# Mutational analysis of a nanobody against an MPN domain-containing protein

The target is an MPN domain-containing protein from Gammaproteobacteria.

Target sequence: MAFTSTQAARDWLKLKMAGLEREEFIVLYLNQQNQLIAHETLFTGTINSTEVHPREVVKRALYFNAAAVIIAHNHPSGDPTPSQADKTITLRLMQALALVDIHLLDHLVVGGMEIVSFAERGWL

Starting nanobody, numbered sequentially rather than by antibody convention: QVQLVESGGGLVQAEGSLRLSCLVSGDGFIGNLLGWYRQAPGKQREFVARILTDRFIDYADSVRGRFTISKDNSKKTLYLQMGSLQPEDTAVYYCRLLAEDIYWGQGTQVTVSS

Folding the sequences together gives this model.
Amino acid sequence: MAFTSTQAARDWLKLKMAGLEREEFIVLYLNQQNQLIAHETLFTGTINSTEVHPREVVKRALYFNAAAVIIAHNHPSGDPTPSQADKTITLRLMQALALVDIHLLDHLVVGGMEIVSFAERGWL
Amino acid sequence: QVQLVESGGGLVQAEGSLRLSCLVSGDGFIGNLLGWYRQAPGKQREFVARILTDRFIDYADSVRGRFTISKDNSKKTLYLQMGSLQPEDTAVYYCRLLAEDIYWGQGTQVTVSS
């Protein structure tokens, strides 16, 4: 699947994640034109700093030669409001990826058919 | 306490230039993500530019090539050099610091007349 806009990524994520019964953490790997070149579910279960490992995200992003990434996870409750843990891991990931010249463009939290964007809210 | 104070806004003619400044008092300027957002009347606040380091800078597509974000660590000041201004750039511009928490300035009005 190729994305050329943030809205296309959001629509795809709503369809993929809206009905999930557990938390999944997905990374979208993008080229320099922000087109999707790959995606992976990297972690499942409770999403926090002990479960999400920046070294794994960096390793996979380098494997795909990504210029940028979008990260996403779902809240099975249907409430897309990010937790403090979500905010903490996002900053950690952004800084880790920045060291290898990969831009974390956004973190999208899917709750039901709603999405909260970190970038839109100024959290990224 | 962290405070952000924007300055440099004003009225300018189309194709003109302005330089916005944001002085950050308190902790958190160095090593954290700084940025500019703007809000036009009746619209949602939108991203303009952000900087983590001299080598980590992002721009919104609508301002790329016309605006330049920079910072001075010794003065704890974030800058936005705005060139080739158009009426659609009219908005309140907000400085943002993202650390463990998010901090916003009160905003500075930029008005571009045709």

All structures and effects on binding are computational judgements about a modelled interface, not measurements.

1. With G31R + E100Y, the binder is expected to bind far less tightly. In the parent, G31 of CDR1 only grazes target Q95, and E100 of CDR3 has no stable partner. The variant cannot be placed reliably on the target, and such sparse contacts do not explain the loss. The starting design remains the parent.

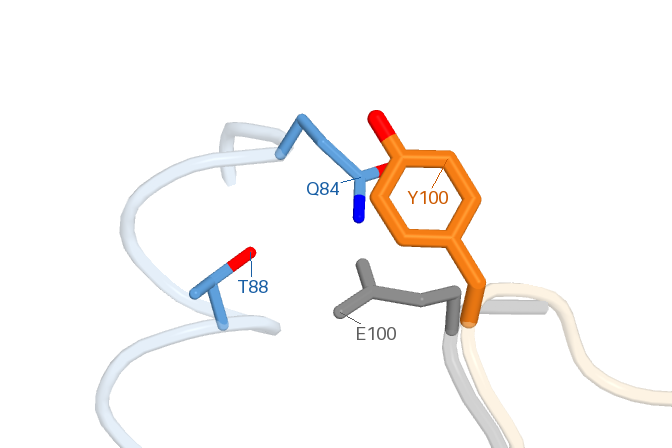
E100Y overlaid on the parent's pose near target Q84 and T88, with the old side chain gray, the new one orange and target residues blue. In every panel, a dashed line is a polar contact in that particular model; the text follows the consensus of the predictions, so the two can differ.

2. Following L33I + L52A, the binder is predicted to bind less tightly. Both parent leucines, L33 in CDR1 and L52 in CDR2, rest against target M94, and L33 also meets target L124. The new pose is uncertain, but rebranching one side chain and shortening the other may loosen the hydrophobic cover over the methionine. Neither mutation is kept.

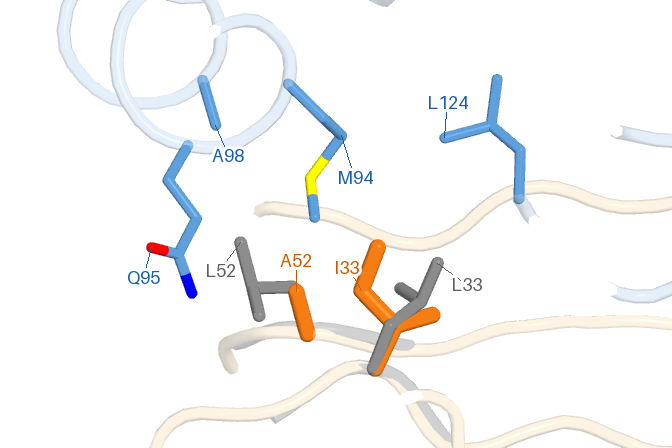
L33I + L52A overlaid on the parent's pose, with target M94, Q95, A98 and L124.

3. The prediction for L33I + R50N is much poorer binding. The parent's R50, in CDR2, hydrogen-bonds to the backbone of target L104 and L124 and packs against the latter. No dependable pose emerges. Asparagine is probably too short to preserve these bonds, although its effect is seen only alongside L33I.

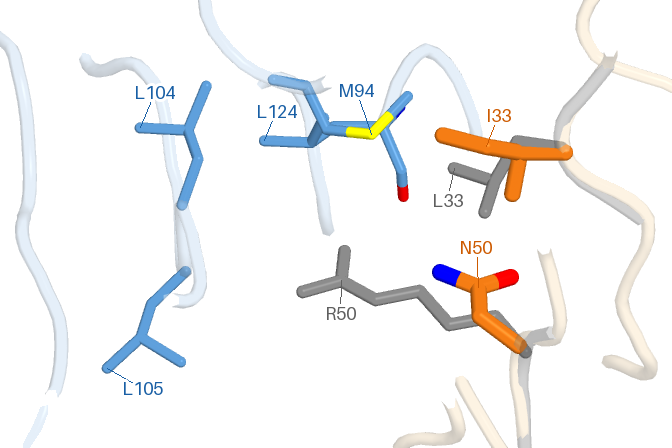
L33I + R50N overlaid on the parent's pose, with target M94, L104, L105 and L124.

4. With L98W + I102S, binding is expected to be far weaker. In the parent's CDR3, L98 sits against target L91, W123 and L124, while I102 lies on target G122 and W123. The variant's placement is unresolved. Tryptophan may crowd a site that accommodates leucine, and serine may leave the neighbouring nonpolar surface uncovered.

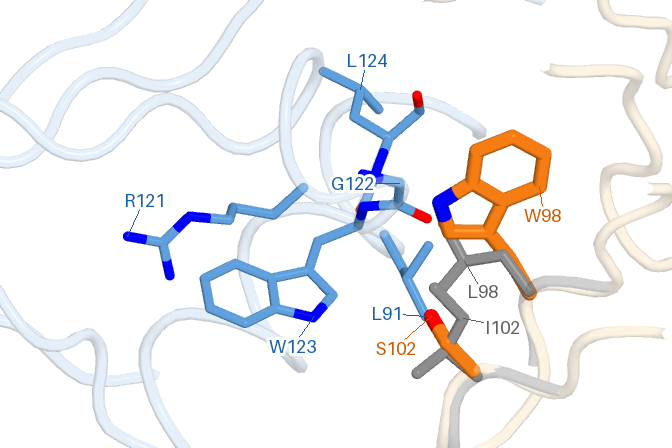
L98W + I102S overlaid on the parent's pose, with target L91, G122, W123 and L124.

5. Following F56L + L98Y, the binder is predicted to hold the target far less tightly. The parent's F56, in CDR2, spans target M94, A98 and H103, so this pair alters two separate packing sites. Without a trustworthy pose, either the loss of the ring at 56 or the larger, more polar residue at 98 could be responsible.

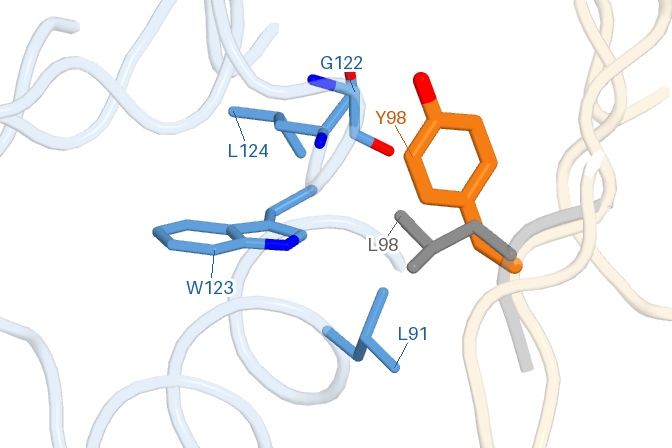
L98Y overlaid on the parent's pose, with target L91, G122, W123 and L124.

6. For R50Q + F56L, the computed result is much poorer binding. Glutamine lacks the reach and the guanidinium group with which binder R50 engages the target backbone, and leucine offers target A98 and H103 less surface than phenylalanine. Both explanations are inferences, since the variant has no well-defined pose.

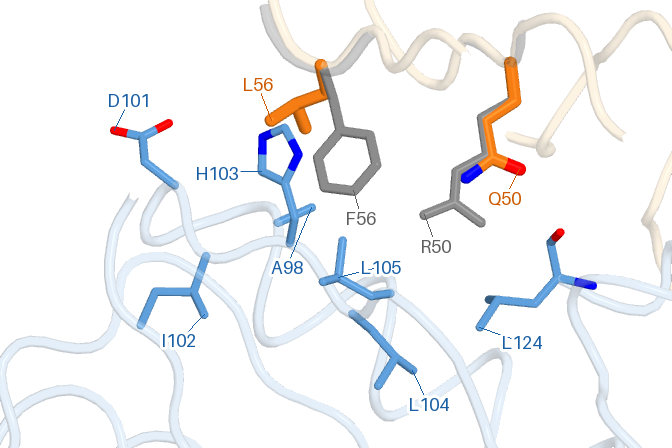
R50Q + F56L overlaid on the parent's pose, with target A98, H103, L104 and L124.

7. With D58E + L98D, the binder is expected to bind much more weakly. The parent's D58, in CDR2, packs and hydrogen-bonds with target H103, a geometry that the longer glutamate may disturb. Aspartate at 98 would bring a charge against target L91, W123 and L124, which is usually costly. The new contacts cannot be assigned with confidence.

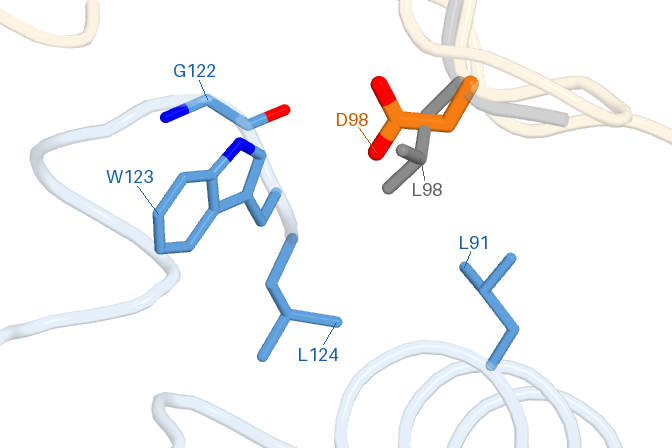
L98D overlaid on the parent's pose, with target L91, G122, W123 and L124.

8. Following R50G + I57A, predicted binding falls sharply. Binder I57 only brushes target H103, whereas glycine at 50 deletes the entire side chain that bonds to target L104 and L124. The missing arginine is the likelier cause, but the mutations are not separated and no reliable pose is found.

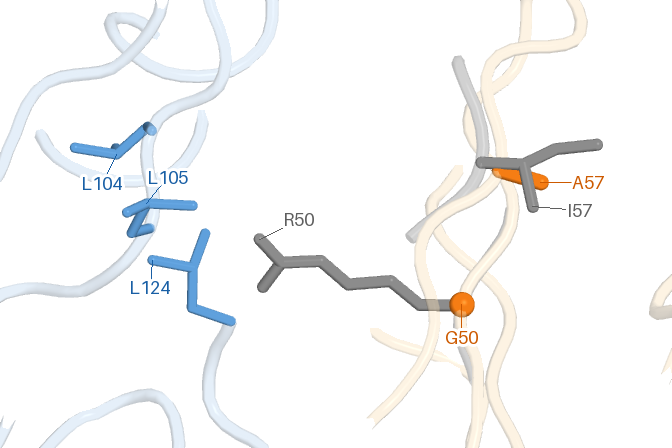
R50G + I57A overlaid on the parent's pose, with target L104, L105 and L124.

9. The prediction for D58I + A99D is greatly improved binding. Binder I58 gives up the hydrogen bond to target H103 but still packs there, while residue 99 remains at the fringe of target L91. Binder F56 leaves target M94 and gains target D101 and I102, and R50 loses its bond to target L124. A nonpolar residue at 58 may be cheaper to bury than aspartate, though either mutation could contribute. This variant becomes the parent.

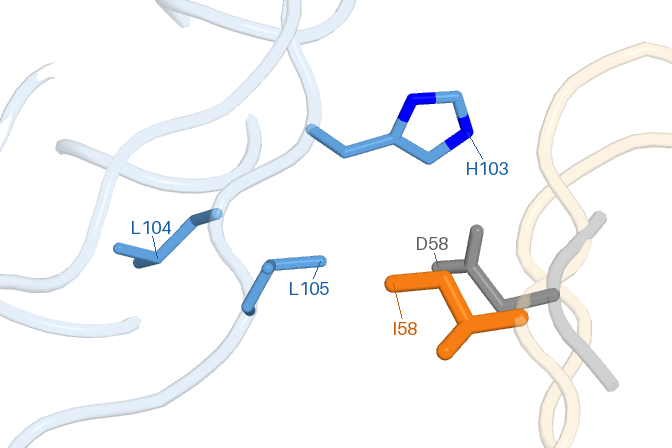
D58I beside target H103, L104 and L105.

10. With F56I + I58H, the binder is expected to bind far less tightly than its new parent. There, F56 lies across target A98, D101, I102 and H103, and I58 adjoins the same histidine. The variant cannot be positioned with confidence. Isoleucine may cover this stretch less well than a flat ring, and histidine returns polarity to position 58.

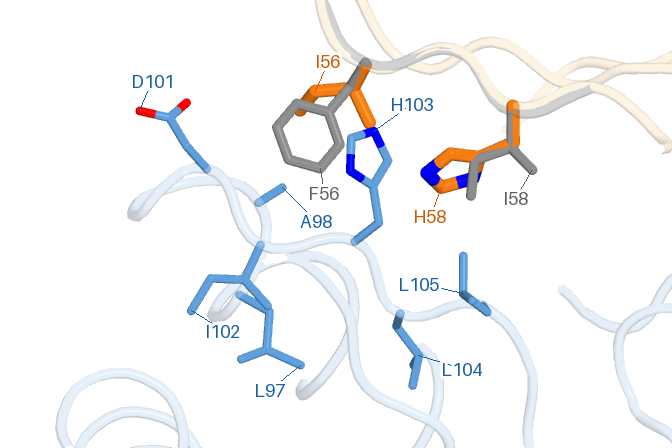
F56I + I58H overlaid on the parent's pose, with target A98, D101, I102, H103 and L105.

11. Following I58G + D99A, the binder is predicted to bind far less tightly. Glycine removes the side chain resting on target H103 and makes CDR2 more flexible, while alanine restores the starting residue near target L91. The pose is uncertain, and lost packing at 58 is a plausible but unproven cause.

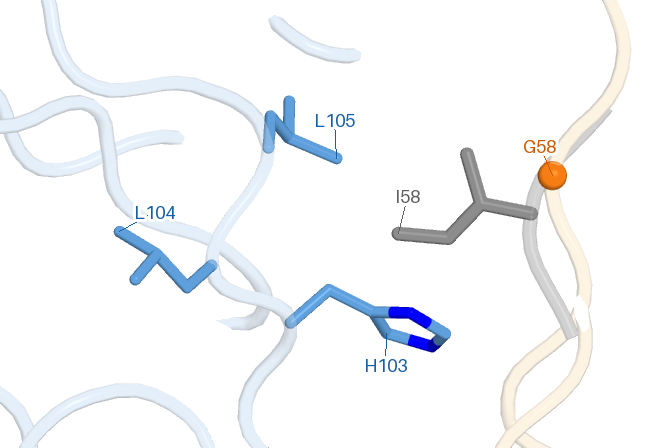
I58G beside target H103, L104 and L105.

12. For F56Y + I58L, the computed result is improved binding. Y56 retains packing against target A98, I102 and H103 and adds hydrogen bonds to the backbone of target I102 and L104. Residue 58 moves its contact from target H103 to L105, and the backbone of binder G31 gains a bond to target Q95. Tyrosine plausibly helps by adding a hydroxyl while preserving the ring, although its effect is not isolated. Both mutations are carried forward.

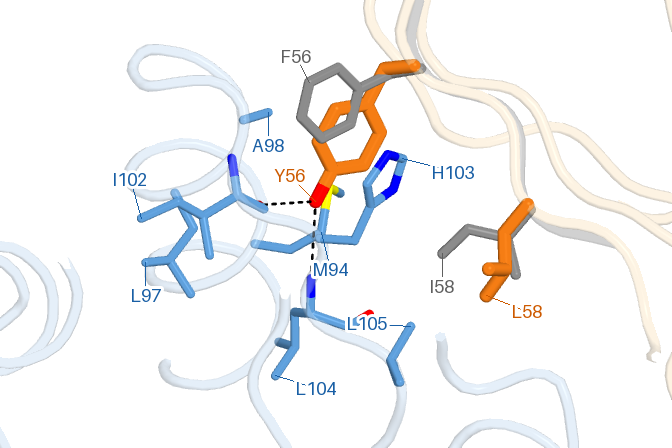
F56Y + I58L among target A98, I102, H103, L104 and L105.

13. With L33F + I57V, binding is expected to be much weaker. F33 keeps the leucine's contact with target M94 but loses target L124, while residue 57 still only skims target H103. Hydrogen bonds from binder G31, Y37 and R50 to target Q95, A119 and L105, respectively, disappear. The bulkier ring may unsettle the interface, outweighing new packing of Y56 on target D101 and L58 on target H103. The parent is retained.

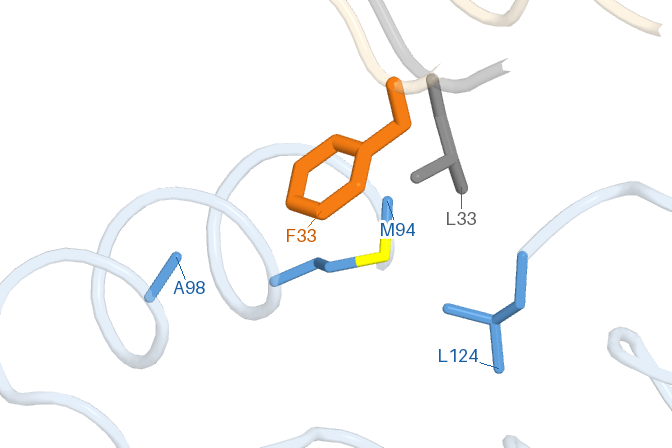
L33F beside target M94, A98 and L124.

14. Following L58I + D99M, the binder is predicted to bind more tightly. I58 reaches both target H103 and L105, where leucine meets only L105. M99, like the aspartate it replaces, scarcely contacts target L91, and Y56 loses its bond and packing with target I102. Isoleucine's branching may fit the target strand better, but a contribution from methionine cannot be excluded. This variant becomes the parent.

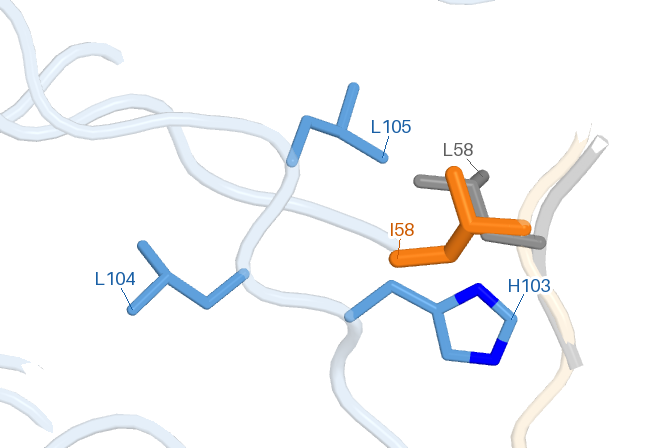
L58I beside target H103, L104 and L105.

15. The prediction for Y56R + I57T is much poorer binding. The parent's Y56 packs against target M94, A98 and H103 and bonds to the backbone of target L104. In a shifted pose, R56 makes only glancing contacts, including target N34 and H103, and T57 has no stable partner. Despite some new contacts elsewhere, binder L33 leaves target M94 and L124, and Y37 loses its bond to target G122. This suggests that the ring helps seat the binder.

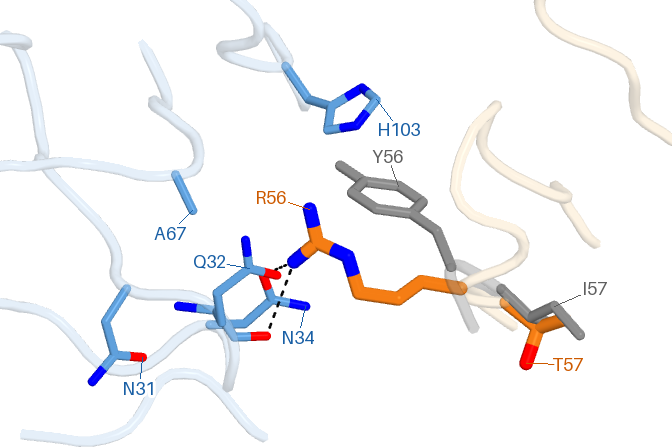
Y56R + I57T with the parent overlaid on the new pose, near target N31, Q32, N34, A67 and H103.

16. With Y56W + L98S, the binder is expected to bind far less tightly. Tryptophan is aromatic, but it is larger than tyrosine and lacks a hydroxyl to offer the backbone of target L104. Serine probably forfeits much of the leucine's packing against target L91, W123 and L124. No credible pose is available to distinguish these effects.

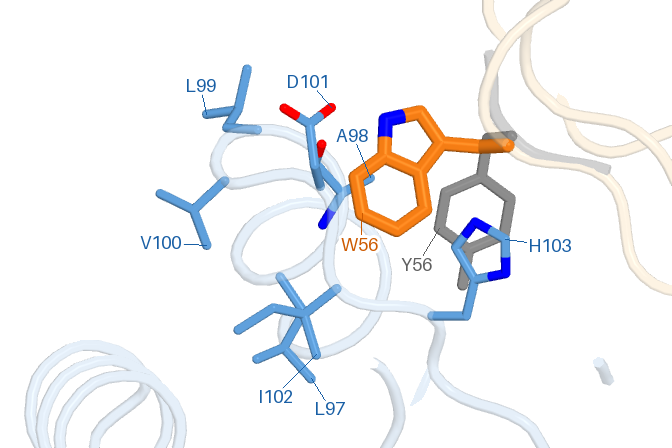
Y56W overlaid on the parent's pose, with target residues L97 through H103.

17. Following L33R + Y56K, predicted binding is far weaker. The pose moves, with R33 keeping the contacts to target M94 and L124 and bonding to the backbone of target L104. K56 bonds to target N34 but retains only target H103 from the tyrosine's partners. Binder R50 trades its bond to target L104 for one to L124, where it no longer packs, and Y37 loses its bond to target G122. The new contacts apparently do not compensate, and the parent stands.

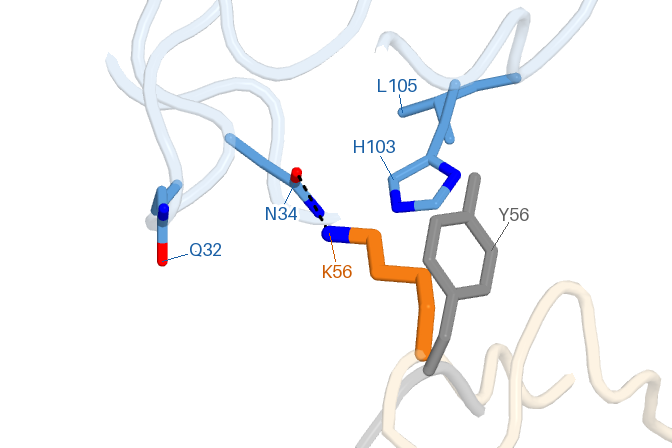
Y56K with the parent overlaid on the new pose, near target Q32, N34, H103 and L105.

The best design is variant 14, which differs from the start by F56Y + D58I + A99M. Its interface is modelled with confidence, and it is predicted to bind far more tightly than the starting nanobody.

Final sequence: QVQLVESGGGLVQAEGSLRLSCLVSGDGFIGNLLGWYRQAPGKQREFVARILTDRYIIYADSVRGRFTISKDNSKKTLYLQMGSLQPEDTAVYYCRLLMEDIYWGQGTQVTVSS

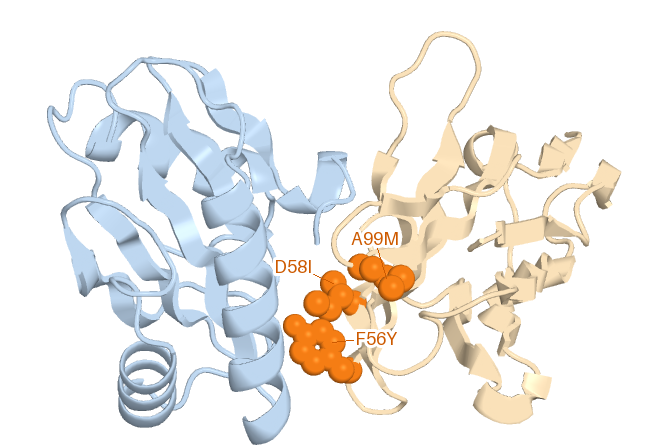
The whole final complex, with the target pale blue, the binder pale orange and the side chains that differ from the start as orange spheres.

The predictions favor a binder that combines hydrophobic packing with hydrogen bonds to the target's backbone. In CDR2, this means tyrosine at 56 against target M94, A98 and H103, with a bond to target L104; an aliphatic residue such as isoleucine at 58 against target H103 and L105; and arginine at 50 to reach the backbone of target L104 and L105. Leucines at binder positions 33, 52 and 98 cover the nonpolar surface formed by target L91, M94, W123 and L124. Binder Y37, R96, I102 and W104 engage the target's C-terminal segment from A119 to L124, although of these only I102 is varied.

The predictions disfavor shortening R50, replacing the ring at 56 with an aliphatic or basic side chain, placing glycine or a polar residue at 58, and exchanging the interface leucines for bulkier, smaller or charged residues. Binder position 99 is peripheral and appears tolerant of different chemistries. Because every variant carries a pair of mutations, these single-position preferences remain inferences.